User: A loop phenylalanine near the start of the sulfur reduction protein DsrE gives a binder something rare on a protein surface: an exposed aromatic ring. The design I'm studying is a nanobody that sets several greasy side chains against it. Here are the two chains, numbered sequentially from the first residue of each.
Target, DsrE: MEKQKLLFILSKGFEKSGGATRAMQFASIAAQTGNHVEVFLIDDAIHWAQIGMAEGIRSSTGEHLKDLLDDLIVHKSPIHVCKACADKRLISPDDLIEGAKISSGADLVKMMVDPEYKVFTF
Starting nanobody: QVQLQESGGGLVQAGSSLRLACAATGSVGYIYNMGWYRQAPGKQRGMVAIIPRAGETFYADSVKGRFTISRDNAKNTVYLQMNSLKPEDTATYYCHAMASPRRGGKRGVRSYWGQGTQVTVSS

In silico complex, binder last:
């Protein structure tokens, strides 16, 4: 099976937690099946990487958002938090889960323009 | 090593108010967030409100404008002020904290849950 490079850009927070959980599930499945997965959180989605925020978020079909994030971390799939979005909300690297990192808009665009990446927005 | 103790639940009439409190005790090093979750019979435990160390607070849509979460960092205590209570607010309310014990650092962060306090709202 040919490995793919996949970039998942998530923008939805608590107001759309079901959709955010579903998007994270797809990222987790892609990582489990041997693909290189990058998750980039922007806007309200950055809260998913904030310690404790995903703990109580379950989809209607039972998927647990915290477990999906942990799975991505186990598979070494980078979880990026938009720097500008975090700065606006006064969120520092110390507030983020292990395995998440602050990344710039330039880091995101570099992947978006790379033809090896398939880019998905949620 | 970290323990959460809820208080303030009870039986009240619709339209009434209650105030829940939850104190984190024991070997508390650092609290990253505290929050309230609730579970009605036959339902999954759901988020009610979260107050993180940094950034804004969050509320479930069903309680926005009626419930207010706050904390006293000196006492490691979180409060939930519940106004305009409705019968659908009836549930067991659980305190939650993401915390590390003394000298545990970020790698020592664990999820802690209280035993729950019952809130019953009659019509």
């Amino acid at each position: 099976m040919e490995k793919q490079k996949l970039l998942f850009i998530l923008s939805k927070g608590f107001e759309k937690s079901g959709g955010a959980t579903r998007a994270m599930q797809f990222a987790s499945i892609a990582a489990q099946t041997g693909n290189h997965v990058e998750v980039f959180l922007i806007d309200d989605a950055i809260h998913w990487a904030q310690i404790g925020m995903a703990e109580g978020i379950r989809s209607s079909t039972g998927e647990h958002l915290k477990d999906l994030l942990d799975d991505l971390i186990v598979h070494k799939s980078p979880i990026h938090v938009c720097k500008a979005c975090a700065d606006k909300r006064l969120i520092s690297p110390d507030d983020l889960i292990e395995g998440a990192k602050i990344s710039s808009g330039a880091d995101l665009v570099k992947m978006m323009v790379d033809p090896e990446y398939k880019v998905f927005t949620f | 090593q970290v323990q959460l103790q809820e208080s303030g639940g009870g039986l009240v009439q619709a339209g009434s108010s209650l105030r829940l409190a939850c104190a984190a005790t024991g070997s508390v090093g650092y609290i990253y967030n505290m929050g309230w979750y609730r579970q009605a019979p036959g339902k999954q435990r759901g988020m009610v409100a979260i107050i993180p160390r940094a950034g804004e607070t969050f509320y479930a849509d069903s309680v926005k404008g009626r419930f207010t979460i706050s904390r006293d960092n000196a006492k490691n205590t979180v409060y939930l002020q519940m106004n305009s209570l409705k019968p659908e607010d009836t549930a067991t309310y659980y305190c939650h904290a993401m915390a590390s014990p003394r000298r545990g650092g970020k790698r020592g962060v664990r999820s802690y849950w209280g035993q729950g306090t019952q809130v019953t709202v009659s019509s």
What holds them together at the outset?

Reply: Every structure and every verdict on binding here is a computer prediction, not a laboratory measurement. In the starting model, the ring is the target's Phe14, and the binder's Met47, Ile50 and Phe58 rest against it. Phe58 also reaches the target's His47 and Met53. Nearby, the binder's Tyr32 and Met98 cover the target's Ile51, and Pro52 lies against Met53. The far side of the site is acidic, with Asp94, Asp95 and Glu98, and there the binder offers Arg53 and Lys106. This starting design is the first current lead.

User: Take a double mutant in CDR2, R53K with F58Y. Does it bind the target more tightly than the current lead does?

Reply: No, it is predicted to bind far less tightly, so the current lead stays. Arg53 forms a salt bridge with the target's Asp95, while Phe58 fills the space between Phe14, His47 and Met53. The mutant's own placement is too uncertain to say what Lys53 or Tyr58 touches. Lysine keeps the positive charge and tyrosine keeps the ring but adds a polar hydroxyl, which may sit poorly among greasy neighbours. That is only an inference, and with two substitutions made together, neither can be blamed alone.

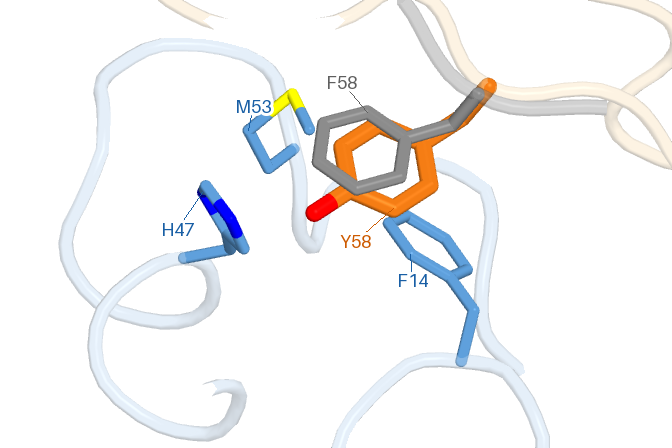
Close-up of F58Y from the double mutant, with the old side chain in gray, the new one in orange and the target's Phe14, His47 and Met53 in blue. Here and below, any dashes link polar atoms that lie close in one sampled model; only those that persist from model to model count as bonds in the text.

User: Next is S111H, late in CDR3. Would you keep this mutant or drop it?

Reply: Drop it; predicted binding suffers badly. Ser111 only grazes the target's Glu55, whereas His111 lies firmly against it. Lys106 also gains a contact with Asp94. Against those gains, the binder's Met98 loses its contact with Ile51. A likely reason is size: histidine is much bulkier than serine and may push the loop out of its preferred arrangement. The current lead is still the starting design.

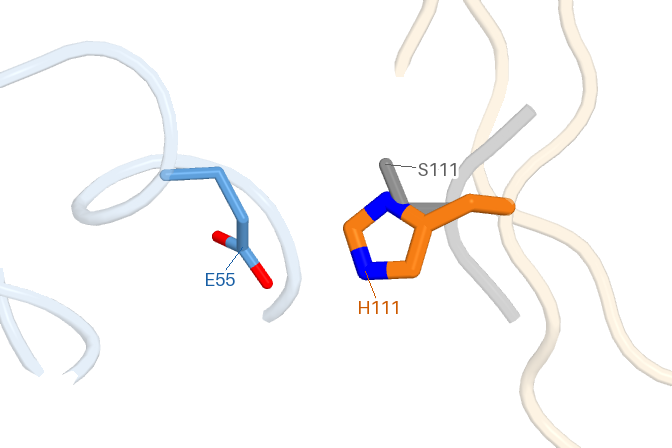
Close-up of S111H, with the target's Glu55 drawn.

User: Now two CDR3 glycines change together, G105L and G108S. Would that strengthen how the binder grips the target?

Reply: Yes, it is predicted to strengthen binding, and this mutant becomes the current lead. Neither position has a steady contact with the target, before or after. The change appears at a neighbour: Arg103 now hydrogen-bonds to the target's Ser92, lies against Asp94 and forms a salt bridge with Asp95. Glycine is the most flexible residue, so replacing two of them may steady the loop that carries Arg103. The model doesn't show which of the two substitutions matters, or whether both do.

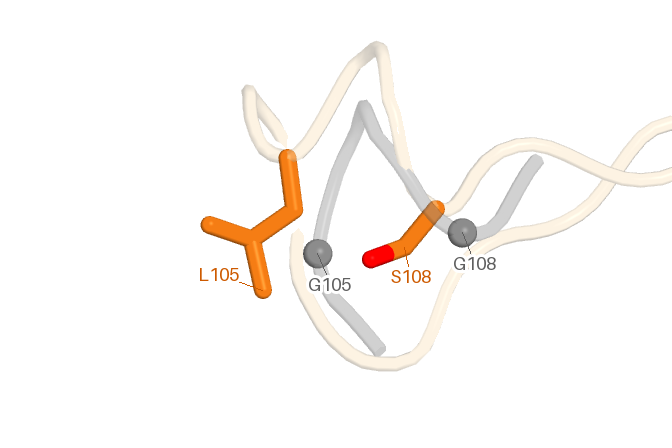
Close-up of G105L and G108S, where no target residue is close enough to be drawn.

User: I only have budget for mutants that improve binding. Does E56G, in CDR2, qualify?

Reply: It qualifies; predicted binding goes up, and E56G joins the two CDR3 substitutions in the current lead. Glu56 makes only marginal contact with the target's His47 and Arg89, and Gly56 makes none. His96 even loses its contact with Glu55, so the gain doesn't come from added contacts. In the starting model, Glu56 sits close to the target's Asp44, another negative charge. Relief from that repulsion is a plausible reason.

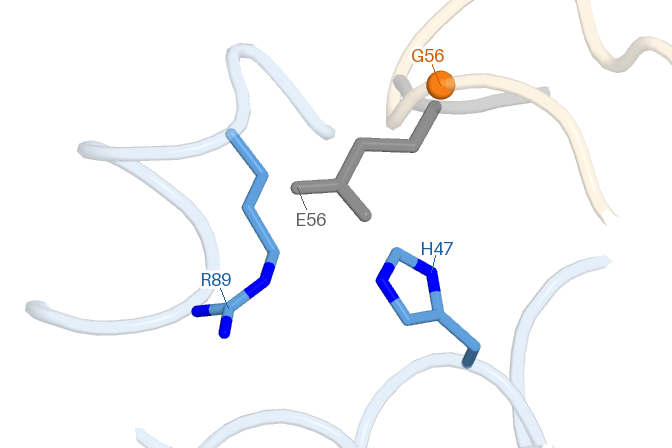
Close-up of E56G, with the target's His47 and Arg89 drawn.

User: What about F58Y by itself, on this newer background? Does it bind more tightly than the current lead?

Reply: No, the prediction is far less tight, and the current lead keeps Phe58. The contacts alone would not tell you so: Tyr58 still touches Phe14, His47 and Met53, and it adds a hydrogen bond to His47. One possible reason is that the hydroxyl must give up water to enter a greasy site, a cost the new bond may not repay. This result makes F58Y a credible contributor to the failure of the earlier double mutant, though R53K remains unjudged on its own.

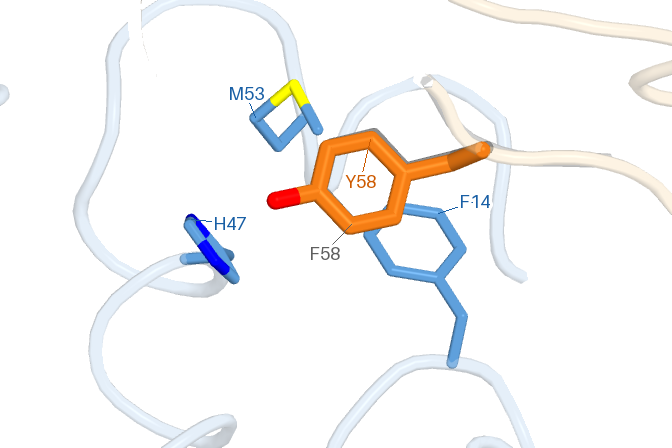
Close-up of F58Y alone, with the target's Phe14, His47 and Met53 drawn.

User: Consider Y32G in CDR1 together with P52V in CDR2. Keep that mutant or drop it?

Reply: Drop it; predicted binding suffers heavily, and the current lead is unchanged. Tyr32 covers the target's Ile51, and Pro52 sits against Met53. The mutant's pose is not reliable enough to read new contacts from. Glycine has no side chain with which to cover Ile51, which may be part of the loss. Valine is still greasy, but it lacks proline's rigid ring. The pair can't be separated from this result.

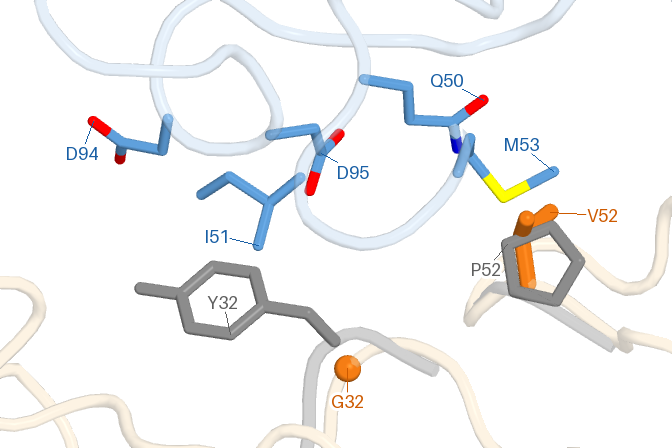
Close-up of Y32G and P52V, with the mutant laid onto the earlier design's pose and the target's Gln50, Ile51, Met53, Asp94 and Asp95 drawn.

User: Then P52L, a single substitution at that CDR2 position. Would it strengthen the binder's grip?

Reply: No, it is predicted to weaken the grip severely, so Pro52 stays in the current lead. Leu52 leaves Met53 and lies against the target's Gln50 instead. Two residues along, Ala54 loses the hydrogen bond its backbone makes to Gln50. Leucine is as greasy as anyone could ask, so greasiness alone isn't enough here. Proline's stiffness may be what holds this stretch of CDR2 in place.

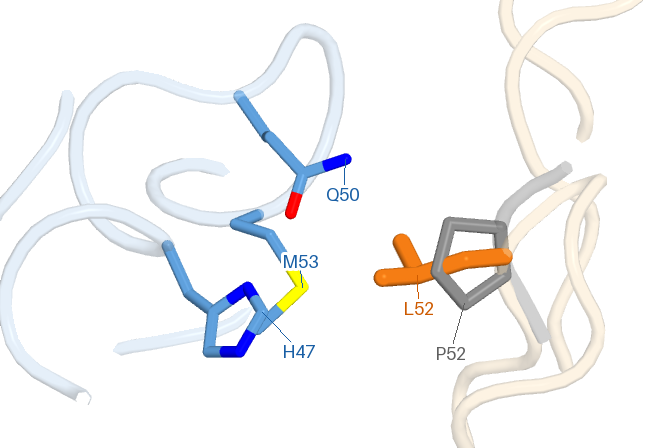
Close-up of P52L, with the target's His47, Gln50 and Met53 drawn.

User: N33Q, in CDR1, lengthens a side chain by one carbon. On my improvements-only budget, does it qualify?

Reply: It doesn't; predicted binding is flat, and the current lead keeps Asn33. The Asn33 side chain hydrogen-bonds to the backbone of the target's Ile51 and Gly52 and rests on Gly52. Gln33 keeps the Gly52 contacts but gives up the bond to Ile51. Both residues end in the same amide group, which probably explains why the exchange costs so little.

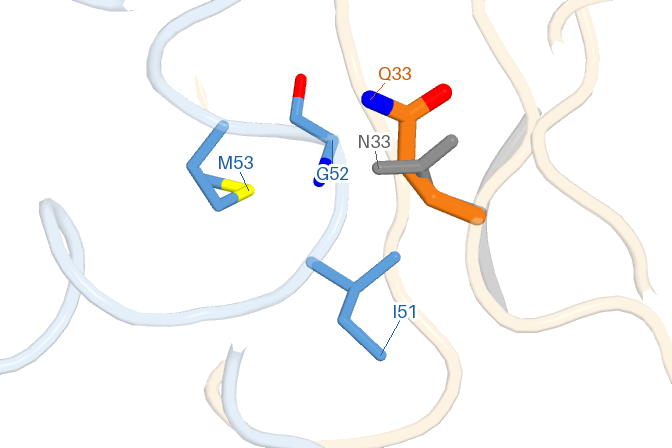
Close-up of N33Q, with the target's Ile51, Gly52 and Met53 drawn.

User: R110K swaps one positive side chain for another near the end of CDR3. Does it bind more tightly than the current lead?

Reply: No, just about as tightly, by prediction, so the current lead stands. Neither Arg110 nor Lys110 has a steady contact with the target. Ile50 does gain a contact with Phe14, but without a visible benefit. A conservative exchange at a residue that isn't touching the target would be expected to matter little.

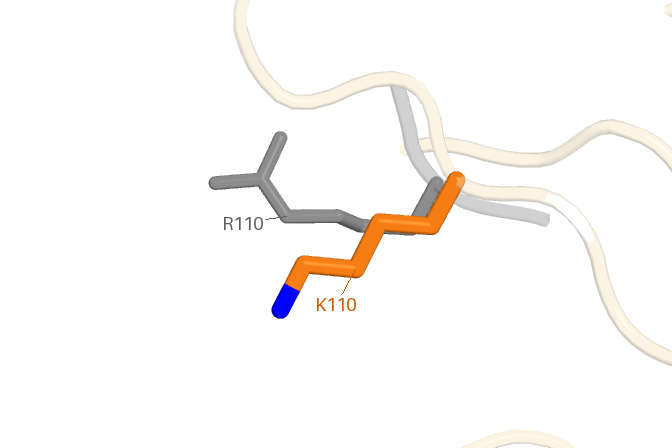
Close-up of R110K, where no target residue is close enough to be drawn.

User: R107M removes a positive charge from CDR3. Keep it or drop it?

Reply: Either way; predicted binding doesn't noticeably shift, and the current lead retains Arg107. Arg107 forms a salt bridge with the target's Glu98, and Met107 has no steady contact at all. Losing a salt bridge for free may look odd, but charged groups must shed water to pair, so the net gain from a pair can be small. That is the likeliest reading here.

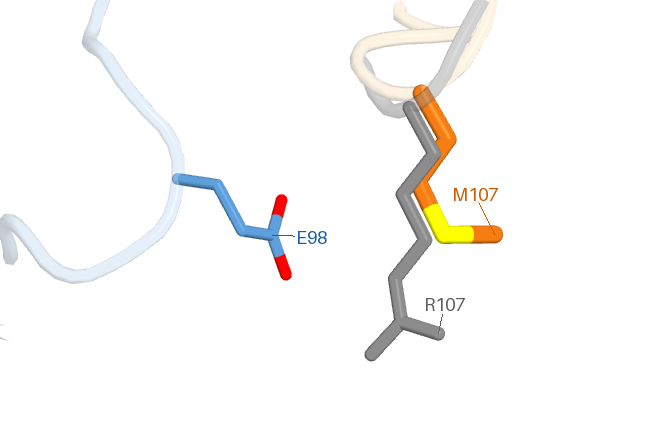
Close-up of R107M, with the target's Glu98 drawn.

User: Back to CDR2 with P52H. Would histidine there strengthen the grip?

Reply: No, the predicted grip is far weaker, and the current lead still has Pro52. His52 hydrogen-bonds to the target's Gln50 and lies against both Gln50 and Asp95. It loses Met53, though, and Ala54 again loses its backbone hydrogen bond to Gln50. P52L shows the same two losses, so a polar replacement fares no better than a greasy one. That fits the idea that proline's rigidity matters.

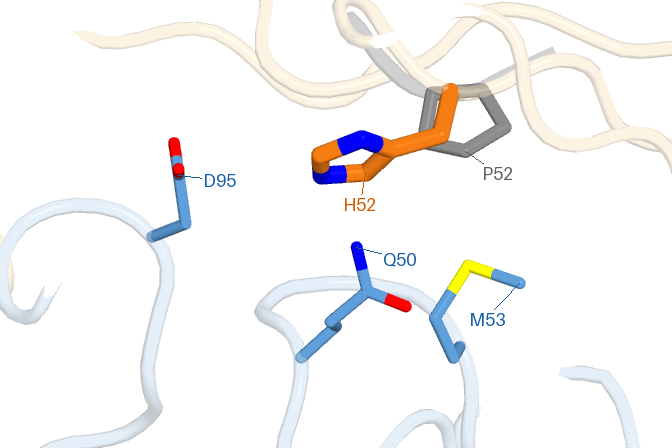
Close-up of P52H, with the target's Gln50, Met53 and Asp95 drawn.

User: R53P puts a proline next to that one. Does it qualify as an improvement?

Reply: It doesn't; predicted binding is flat, so Arg53 remains. In the current lead, Arg53 merely brushes the target's Asp95, unlike in the starting model, and Pro53 does no more. Elsewhere, Ile50 gains Phe14, while Asn33 loses its hydrogen bond to the backbone of Ile51 and Arg103 loses its bond to Ser92. With so little contact at position 53 itself, there was probably little to lose there.

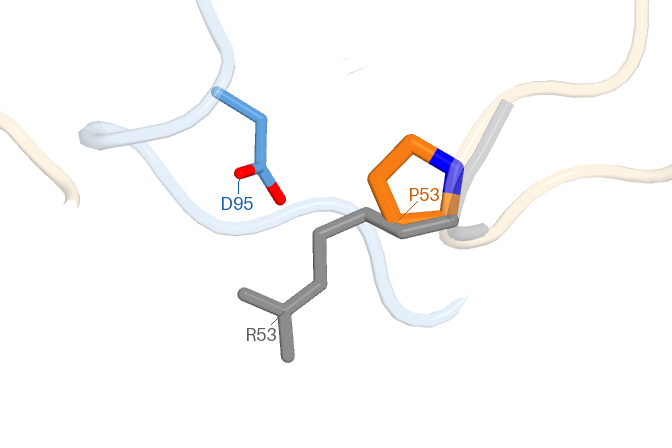
Close-up of R53P, with the target's Asp95 drawn.

User: I50Q replaces a greasy CDR2 residue with a polar one. Does that mutant bind more tightly than the current lead?

Reply: Yes, more tightly, by prediction, and I50Q enters the current lead. Ile50 rests against the target's Met53. Gln50 keeps that contact, and its side chain adds a hydrogen bond to the Met53 backbone. Around it, Tyr37 reaches Glu55, Gln44 reaches Arg58, and the backbone of Arg45 hydrogen-bonds to Arg58. The likely advantage is that an amide can satisfy a polar backbone group that isoleucine cannot.

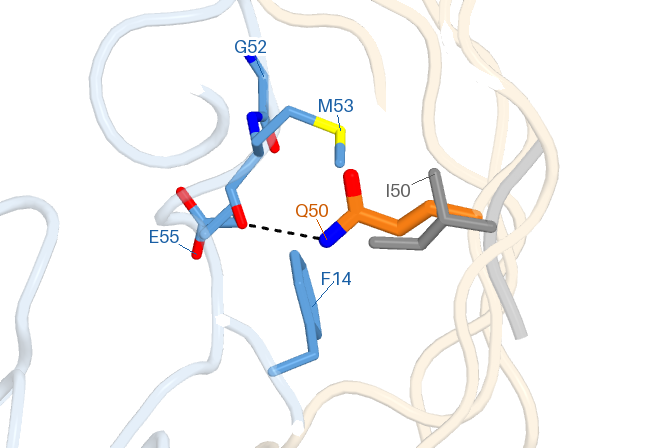
Close-up of I50Q, with the target's Phe14, Gly52, Met53 and Glu55 drawn.

User: Two basic CDR3 residues change at once in R103K with K106L. Keep this mutant or drop it?

Reply: Either way; predicted binding stays about level, and the current lead is unchanged. Arg103 hydrogen-bonds to the target's Ser92 and pairs with Asp94, but Lys103 has no steady contact. Lys106 hydrogen-bonds to the backbone of Pro93 and Leu96 and touches Asp94 and Leu96. Leu106 keeps only Asp94. So many lost contacts would suggest a penalty, and the model's contacts don't explain why none appears.

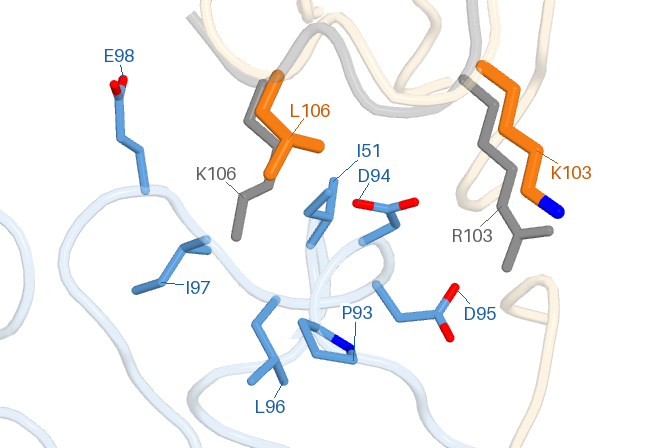
Close-up of R103K and K106L, with the target's Ile51, Pro93, Asp94, Asp95, Leu96, Ile97 and Glu98 drawn.

User: And K106F, an aromatic ring at the same CDR3 position? Would it strengthen the grip?

Reply: No, predicted binding stays roughly where it was, so Lys106 remains. Phe106 loses the hydrogen bonds to the backbone of Pro93 and Leu96, but it touches Asp94 and Glu98. Arg53 also regains a salt bridge with Asp95. These gains may offset the losses.

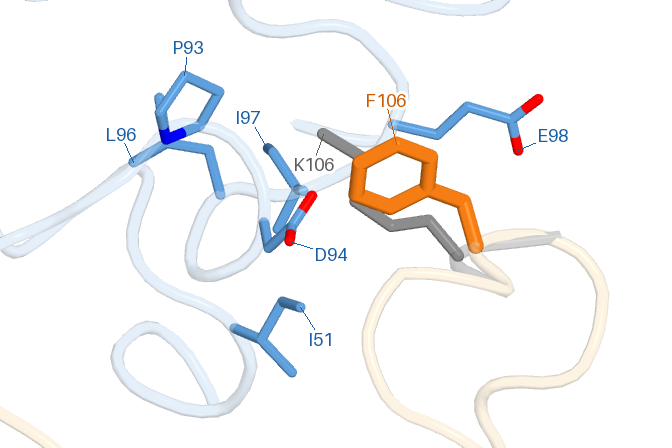
Close-up of K106F, with the target's Ile51, Pro93, Asp94, Leu96, Ile97 and Glu98 drawn.

User: Where does that leave the design?

Reply: The best design is the current lead, with I50Q, E56G, G105L and G108S. It is predicted to bind far better than the starting nanobody, though whether it truly binds is unknown.
Final nanobody: QVQLQESGGGLVQAGSSLRLACAATGSVGYIYNMGWYRQAPGKQRGMVAQIPRAGGTFYADSVKGRFTISRDNAKNTVYLQMNSLKPEDTATYYCHAMASPRRGLKRSVRSYWGQGTQVTVSS

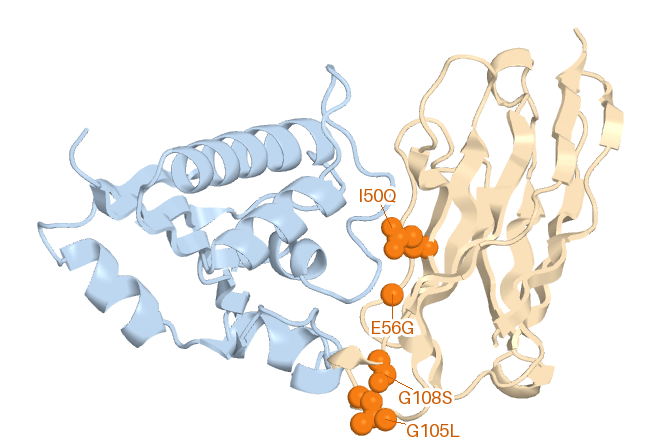
The whole final complex, with the target in pale blue, the binder in pale orange and the side chains that differ from the start shown as orange spheres.

User: So what does this target want from a binder?

Reply: The predictions favor a close-fitting CDR2 above all. Position 58 wants phenylalanine against Phe14, His47 and Met53, and even tyrosine is heavily penalized. Position 52 wants proline: leucine and histidine each fail alone, and valine fails alongside Y32G. Position 50 favors glutamine, which can both touch Met53 and bond to its backbone. At position 56, glycine beats glutamate, so avoid a negative charge near Asp44.

In CDR1, an amide at position 33 suits the backbone around Gly52, whether it is asparagine or glutamine. Tyr32 looks useful over Ile51, but it was changed only together with Pro52, so its own worth is unsettled.

In CDR3, leucine at 105 and serine at 108 help as a pair, with the credit undivided. Position 111 favors small serine over bulky histidine. Basic residues at 103, 106 and 107 suit the acidic patch of Asp94 and Glu98 on paper, yet the replacements tried there cost little or nothing in the predictions. Those positions, along with 53 and 110, look more forgiving, although R53K was never separated from F58Y. The broader lesson is to protect the snug core around Phe14, Ile51 and Met53 first, and not to count on an extra contact to mean better binding.